Designing a minibinder for a Rhodococcus nuclear transport factor 2 family protein

The target was a nuclear transport factor 2 family protein from an unclassified Rhodococcus, possibly a single domain of it.

Target sequence: MNNPRAHAASRATARETVERYYELIDNGEVEAIDTFVVEHFSADSFVHRPESLRGGGRLDGLERVRRFSTSAAKHSGGPGAMRIGTVLVDPCADGWNILVELHFRIGDNWSRAMEWWTFHDGKATGIQAFYWDTAAMLAPASANVETV

Starting binder, 87 residues: DIIEIAKKARANVGDLDEMDRAINIIYREVKSNPKYSKIVFDVAEILFYIYGIIREGKSNPDGKPSPENVAELYEYFDELIALLSKQ

Predicted structure:
Amino acid sequence: MNNPRAHAASRATARETVERYYELIDNGEVEAIDTFVVEHFSADSFVHRPESLRGGGRLDGLERVRRFSTSAAKHSGGPGAMRIGTVLVDPCADGWNILVELHFRIGDNWSRAMEWWTFHDGKATGIQAFYWDTAAMLAPASANVETV
Amino acid sequence: DIIEIAKKARANVGDLDEMDRAINIIYREVKSNPKYSKIVFDVAEILFYIYGIIREGKSNPDGKPSPENVAELYEYFDELIALLSKQ
């Protein structure tokens, strides 16, 4: 990318896509996030969560990403249950790597993750989640989840 | 055995703790039993959606799933039972 203005705009657009995705989930915007995913994710995009979690593993393709995203928005913990911290944007050959520090509430306790986004050709191609404390995420909803 | 556990949980979707226990038992069996090896991720996906409704229900003022979510739970459990029954 030899045009500094186009490069800077591409970087800003990728970052805004990531931030908007989490905002739509946190606000429970089911219809909006479905439309958003169709517009901003590639046809072969994926979501990959640790296989130790309930529903973990790799969900391949836009249809599964849409189903995942709408479910996450529909069943979110309500506004403010998900907060973005540090966002790191690093270029790659024809796109971006974006690492997001994410804080989210499970029951009465806060948890932390890093989520790695990849972008190619202006579209999100994948999200990989790395959770600080998967044991806390495996606990029953009614149980004490402090495990660190 | 886990098909009957899924059917019992479906029959009692108002009991969030029962559903949580049921999906934990089902998931452990599906991950460990070679009989289910080809459907592990399909089952896991459905259980993720059920778990999302469980978490939402725990946050509701009455501690129960909404009527819309109950209808959705029936669909997810039917899908789950169909997957398990094909093995």
């Amino acid at each position: 990318m030899n045009n500094p203005r186009a490069h800077a705009a591409s970087r800003a657009t990728a970052r805004e896509t990531v931030e908007r995705y989490y905002e739509l989930i946190d606000n429970g915007e089911v219809e909006a996030i479905d439309t958003f995913v169709v517009e901003h994710f590639s046809a072969d995009s994926f979501v990959h969560r640790p296989e130790s979690l309930r529903g973990g593993g790799r969900l391949d393709g836009l249809e599964r990403v849409r189903r995942f995203s709408t479910s996450a928005a529909k069943h979110s913990g309500g506004p403010g249950a998900m907060r973005i911290g540090t966002v790191l944007v690093d270029p790659c050959a024809d796109g971006w790597n974006i690492l997001v520090e994410l804080h989210f509430r499970i029951g009465d306790n806060w948890s932390r993750a890093m989520e790695w986004w990849t972008f190619h050709d202006g579209k999100a191609t994948g999200i990989q989640a790395f959770y600080w404390d998967t044991a806390a995420m495996l606990a029953p909803a009614s149980a004490n989840v402090e495990t660190v | 055995d886990i098909i009957e556990i899924a059917k019992k949980a479906r029959a009692n979707v108002g009991d969030l703790d029962e559903m949580d226990r049921a999906i934990n038992i089902i998931y452990r069996e599906v991950k460990s039993n070679p009989k289910y090896s080809k459907i592990v991720f399909d089952v896991a996906e459905i259980l993720f959606y059920i778990y999302g409704i469980i978490r939402e229900g725990k946050s509701n003022p009455d501690g129960k799933p909404s009527p819309e979510n109950v209808a959705e739970l029936y669909e997810y459990f039917d899908e789950l039972i169909a997957l398990l029954s094909k093995q």

The target's site centred on a loop and short strand running from Arg49 to Leu59, and a helix bearing Arg64, Arg67, Phe68, Ser71, Lys74 and His75. The binder met it with its second, third and fourth helices. All structures and binding effects below were computed estimates, which only experiments could confirm. Each trial made one or two swaps in the best design so far and was compared with it.

1. K31Q with F48Y left predicted binding about the same. The binder's Lys31, in helix 2, had only brushed the target's Glu51 and Ser52, whereas Gln31 hydrogen-bonded to the Glu51 backbone. In helix 3, Tyr48 lay against the target's Arg49, Gly55 and Phe68 just as Phe48 had, so either ring seemed to fit. Neither swap was kept.

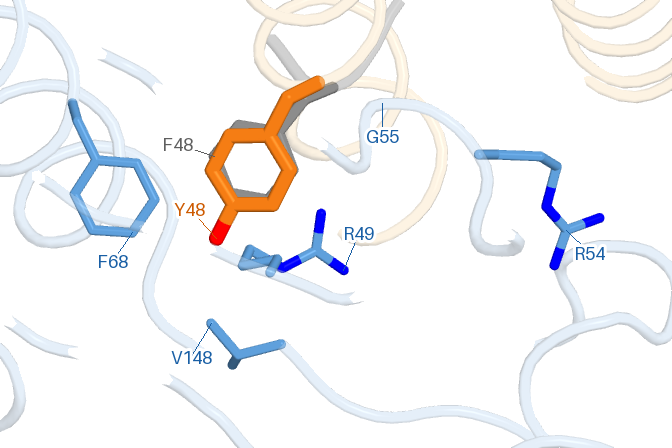
F48Y beside the target's Arg49, Gly55 and Phe68, with the old side chain in gray, the new one in orange and target residues in blue. Only one of the repeated predictions is pictured each time, with dashes for its possible hydrogen bonds; the discussion ignores those that don't recur across predictions.

2. I53Y was predicted to bind worse. The binder's Ile53, in helix 3, had rested against the target's His75. With tyrosine, the complex could not be modelled reliably, so its contacts were unknown; the larger ring may have been hard to accommodate. Isoleucine stayed.

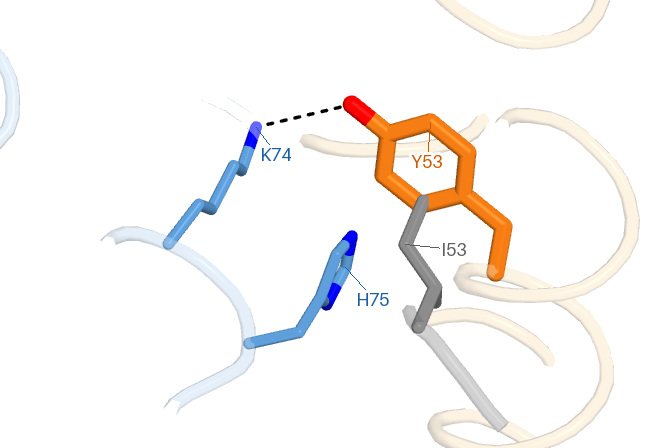
I53Y near the target's Lys74 and His75.

3. N24K with N69G gave a predicted loss. The binder's Asn24, in helix 2, had grazed the target's Arg54, and Asn69, in helix 4, had grazed His75. No dependable binding arrangement emerged. Lysine might have repelled the arginine, or glycine might have loosened its helix, but the effects could not be separated. Both swaps were dropped.

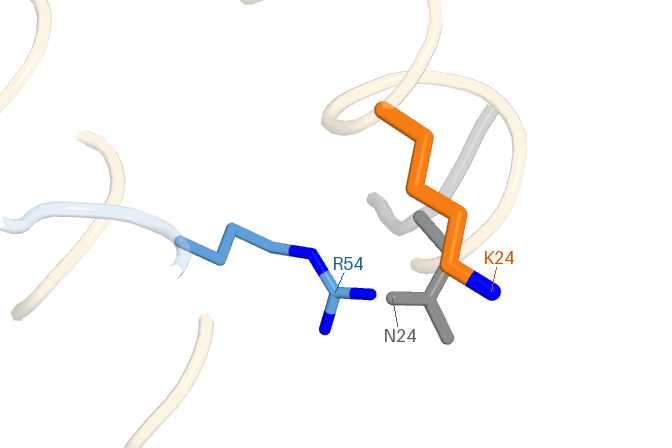
N24K near the target's Arg54.

4. R55S made no real difference to predicted binding. Neither arginine nor serine at this position in the binder's helix 3 held a lasting contact with the target. Elsewhere, the binder's Glu68 gained a salt bridge to the target's Lys74, without evident benefit. The swap was not kept.

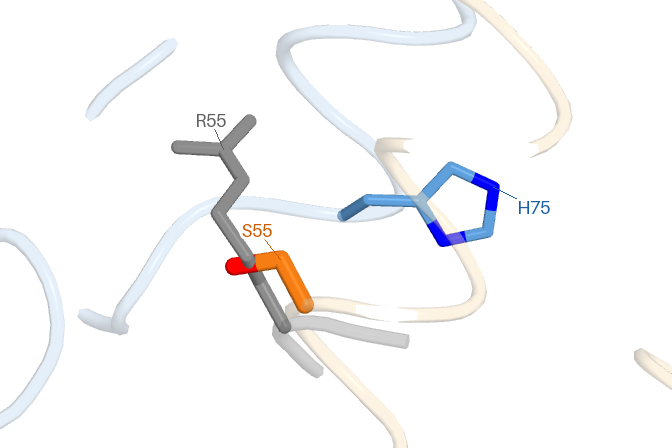
R55S with the target's His75.

5. With N69D, predicted binding was essentially unchanged. The binder's Asp69 formed a salt bridge with the target's Lys74, replacing a faint contact with His75, and some packing appeared elsewhere. However, the binder's Glu72 lost its hydrogen bond to His75, so the changes may have cancelled. Asn69 remained.

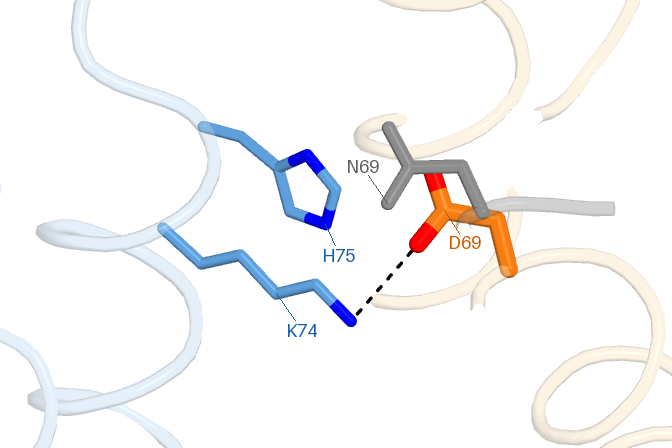
N69D beside the target's Lys74 and His75.

6. E45W with E56M was predicted to bind far worse. In the binder's helix 3, Glu45 had lain against the target's Leu59 and paired with Arg64, while Glu56 had hydrogen-bonded to His75. The variant had no trustworthy modelled position. Replacing both acids with nonpolar side chains plausibly cost these polar interactions, though neither swap was tested alone. Both were discarded.

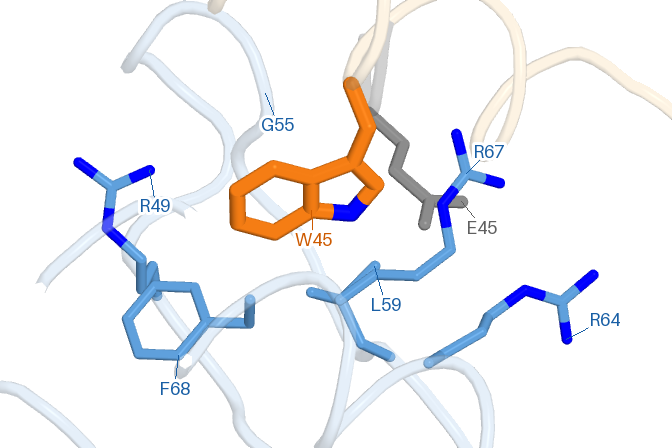
E45W among the target's Leu59, Arg64, Arg67 and Phe68.

7. D20A with Y49F brought a large predicted loss. The binder's Asp20, in helix 2, had formed a salt bridge with the target's Arg54, and Tyr49, in helix 3, had nestled against Arg67, Phe68 and Ser71. The swaps removed a charge and a hydroxyl, and the complex became too uncertain to show which mattered. Neither was kept.

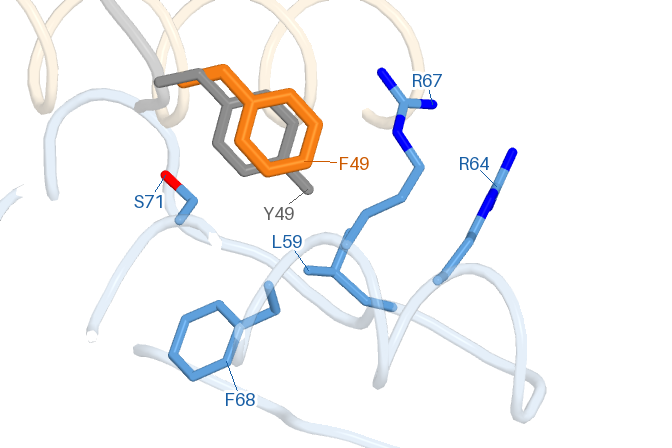
Y49F near the target's Arg67, Phe68 and Ser71.

8. F41D was predicted to bind better. The binder's Phe41, in helix 3, had leaned on the target's Gly57, while Asp41 made only glancing contact with Arg58, Leu59 and Arg64. Those contacts did not explain the gain, although a polar group may have suited these arginine-rich surroundings better than a purely nonpolar ring. This became the best design so far.

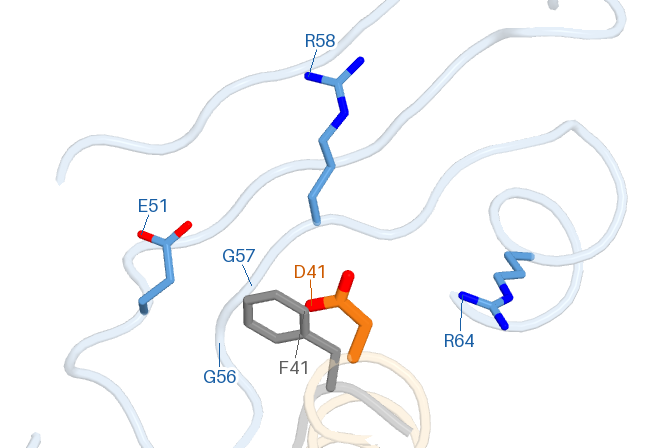
F41D near the target's Gly57, Arg58 and Arg64.

9. D41Y produced neither a predicted gain nor a loss. In place of aspartate's light contacts, the binder's Tyr41 lay along the target's Gly57 and Arg58 and hydrogen-bonded to Glu51. Meanwhile, the binder's Ile23 lost contact with Arg54, and Lys31 lost a hydrogen bond to the Glu51 backbone. A ring was thus tolerated here, perhaps because this one had a polar tip. Asp41 stayed.

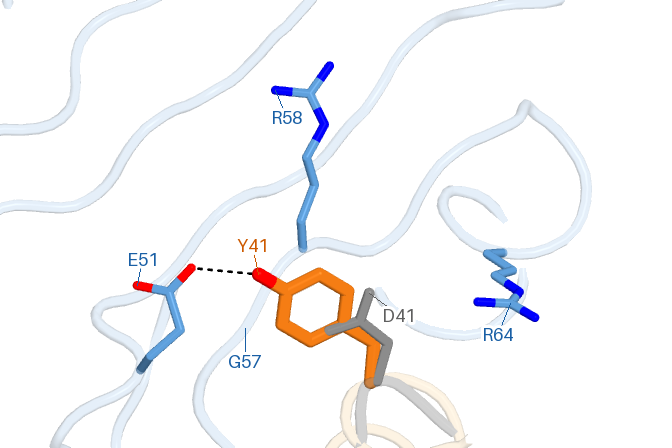
D41Y beside the target's Glu51, Gly57 and Arg58.

10. Y27H with L47I gave a predicted gain. The binder's Tyr27, in helix 2, had touched the target's Glu51, Leu53 and Arg54 and hydrogen-bonded to the backbone of Glu51 and Gly56; the smaller His27 settled against Gly55 and Gly56. In helix 3, Leu47 had scarcely reached Gly55, but Ile47 fitted against both it and Arg54. Contacts also shifted elsewhere. A closer fit to the loop may have outweighed the lost hydrogen bonds, though neither swap could be credited alone. Both were carried forward.

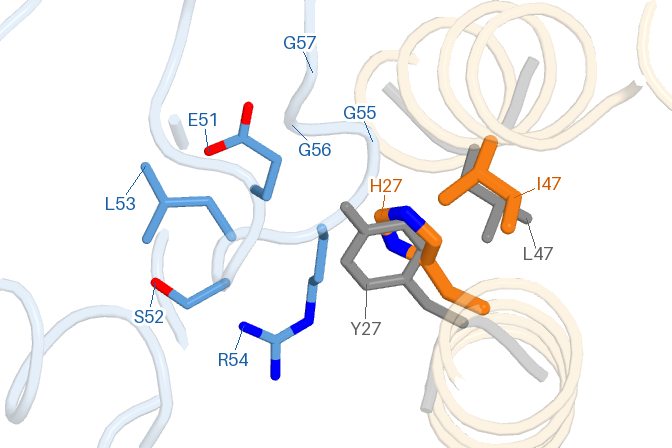
Y27H and L47I along the target's loop from Glu51 to Gly57.

11. A44Q with E45Y was predicted to bind far worse. In the binder's helix 3, Ala44 had sat against the target's Gly55, and Glu45 had touched Leu59 and formed a salt bridge with Arg64. The variant could not be placed with confidence. Glutamine may have crowded the loop, and, as in trial 6, an aromatic residue had replaced the acid at 45. Either could have been responsible, and both were dropped.

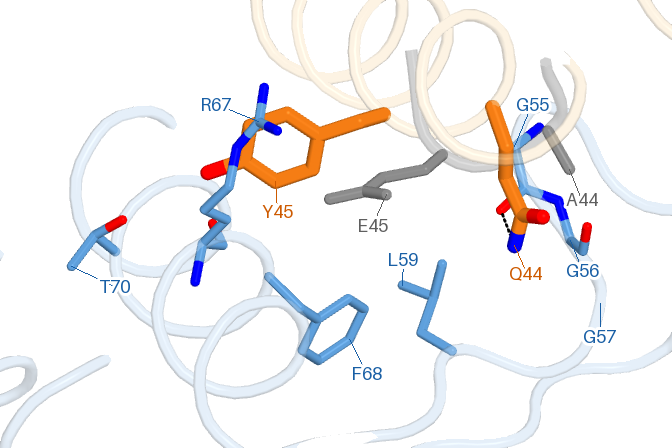
E45Y and A44Q near the target's Gly55, Leu59, Arg67 and Phe68.

12. D20G left predicted binding roughly level. The binder's Asp20 had packed and paired with the target's Arg54, whereas Gly20 merely skimmed Glu146. The binder's His27 and Ile47 also lost some loop contact. The salt bridge therefore seemed dispensable, which cast suspicion on Y49F in trial 7, although that trial used alanine and an earlier design. Asp20 was retained.

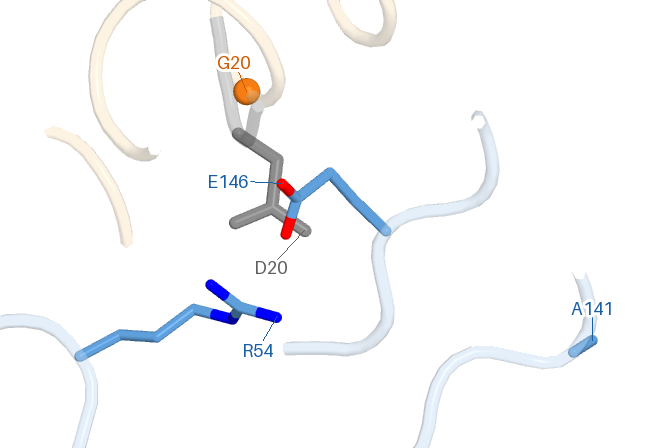
D20G with the target's Arg54, Ala141 and Glu146.

13. Y51L was predicted to bind far better. Tyrosine and leucine at this position in the binder's helix 3 both lay against the target's Arg54, so the difference showed nearby. The binder's His27 shifted from Gly55 and Gly56 to Arg54, Asp20 traded packing for a backbone hydrogen bond with that arginine, and Glu72 regained packing against Lys74. The smaller leucine may have let Arg54 settle more comfortably, though the contacts only partly explained so large a gain. The swap joined the best design so far.

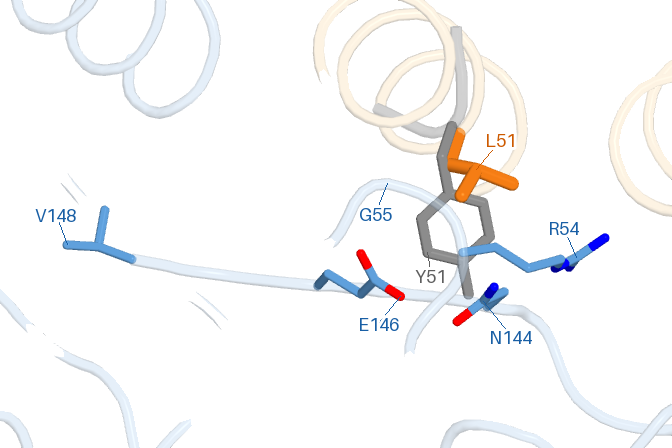
Y51L beside the target's Arg54 and Gly55.

14. D20W with H27E had little effect on predicted binding. The binder's Trp20 leaned against the target's Arg54, giving up aspartate's salt bridge and hydrogen bond. Glu27 touched Arg54 as histidine had and added a hydrogen bond to the Gly55 backbone. The binder's Asn24 gained a hydrogen bond to Arg54, while Ile47 lost contact with it. This arginine apparently accepted several arrangements of partners. Neither swap was kept.

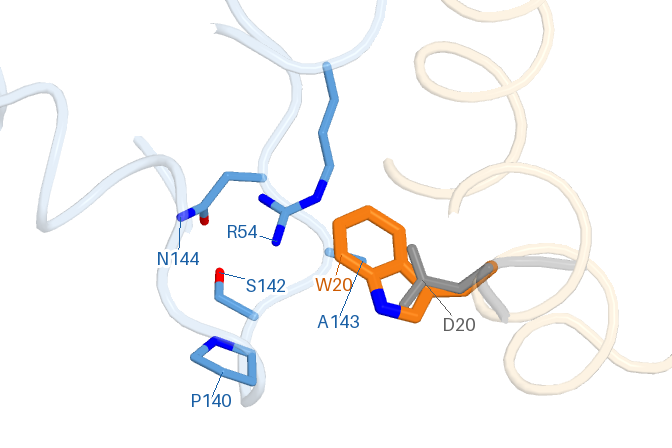
D20W near the target's Arg54, Pro140 and Ser142.

15. N24S with A44G yielded a predicted gain. The binder's Ser24 hydrogen-bonded to the target's Arg54, which Asn24 had simply rested against. Gly44 only brushed Gly55 and Gly56, where alanine had pressed against Gly55. The binder's His27 gained a hydrogen bond to the Ser52 backbone, and Lys31 met Glu51, although Asp41 also came near that like-charged residue. Smaller side chains may have let the loop seat better, but their separate contributions were unknown. Both were carried forward.

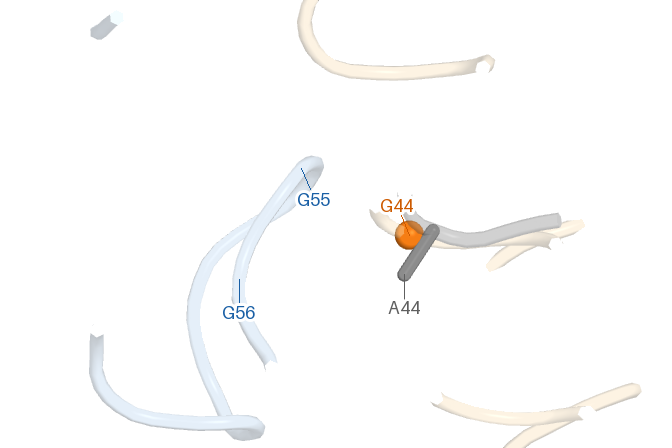
A44G beside the target's Gly55 and Gly56.

16. I53A was predicted to bind worse. The binder's Ala53 hardly reached the target's His75, against which isoleucine had fitted. The binder's His27, Lys31 and Asp41 also lost contacts with the target's loop. Taken with trial 2, this suggested that the position needed a side chain of intermediate size. Ile53 stayed.

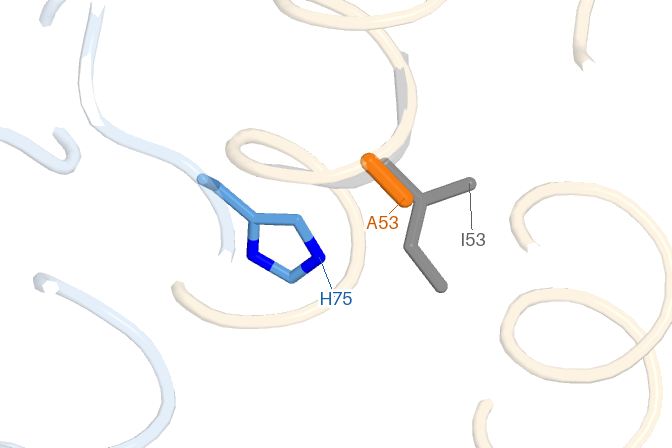
I53A beside the target's His75.

The best design overall came from trial 15 and carried N24S, Y27H, F41D, A44G, L47I and Y51L. It was predicted to bind far better than the start, with a confidently modelled interface.

Final binder: DIIEIAKKARANVGDLDEMDRAISIIHREVKSNPKYSKIVDDVGEIIFYILGIIREGKSNPDGKPSPENVAELYEYFDELIALLSKQ

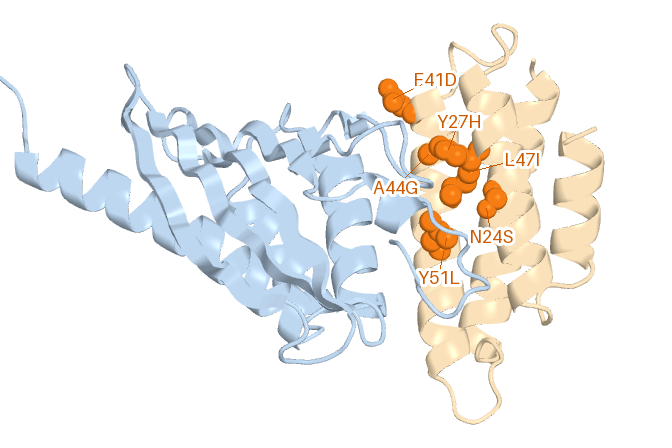
The whole final complex, with the target in pale blue, the binder in pale orange and side chains that differ from the start as orange spheres.

Along the target's loop around Arg54, the predictions favored compact binder side chains. Leucine in place of tyrosine at 51 had the clearest support, while His27 with Ile47, and Ser24 with Gly44, were favored as pairs. At binder position 41, aspartate beat phenylalanine and tyrosine did about as well as aspartate, suggesting a preference for a polar group. Position 20 was permissive despite its salt bridge.

Against the target's helix, the predictions favored keeping the binder's Ile53 beside His75, avoiding both alanine and tyrosine. The binder's aromatic Phe48 and Tyr49 covered the target's Phe68, and its acids Asp42, Glu45, Glu68, Glu72 and Glu79 met the target's Arg64, Arg67 and Lys74, with Glu56 bonded to His75. Most of these were never tested singly. Aromatics at binder position 45, lysine at 24, glutamine at 44, phenylalanine at 49, methionine at 56 and glycine at 69 all called for caution, though each appeared only in paired swaps with predicted losses. Adding a salt bridge or hydrogen bond did not by itself ensure a predicted gain; the fit of the side chains seemed to matter more.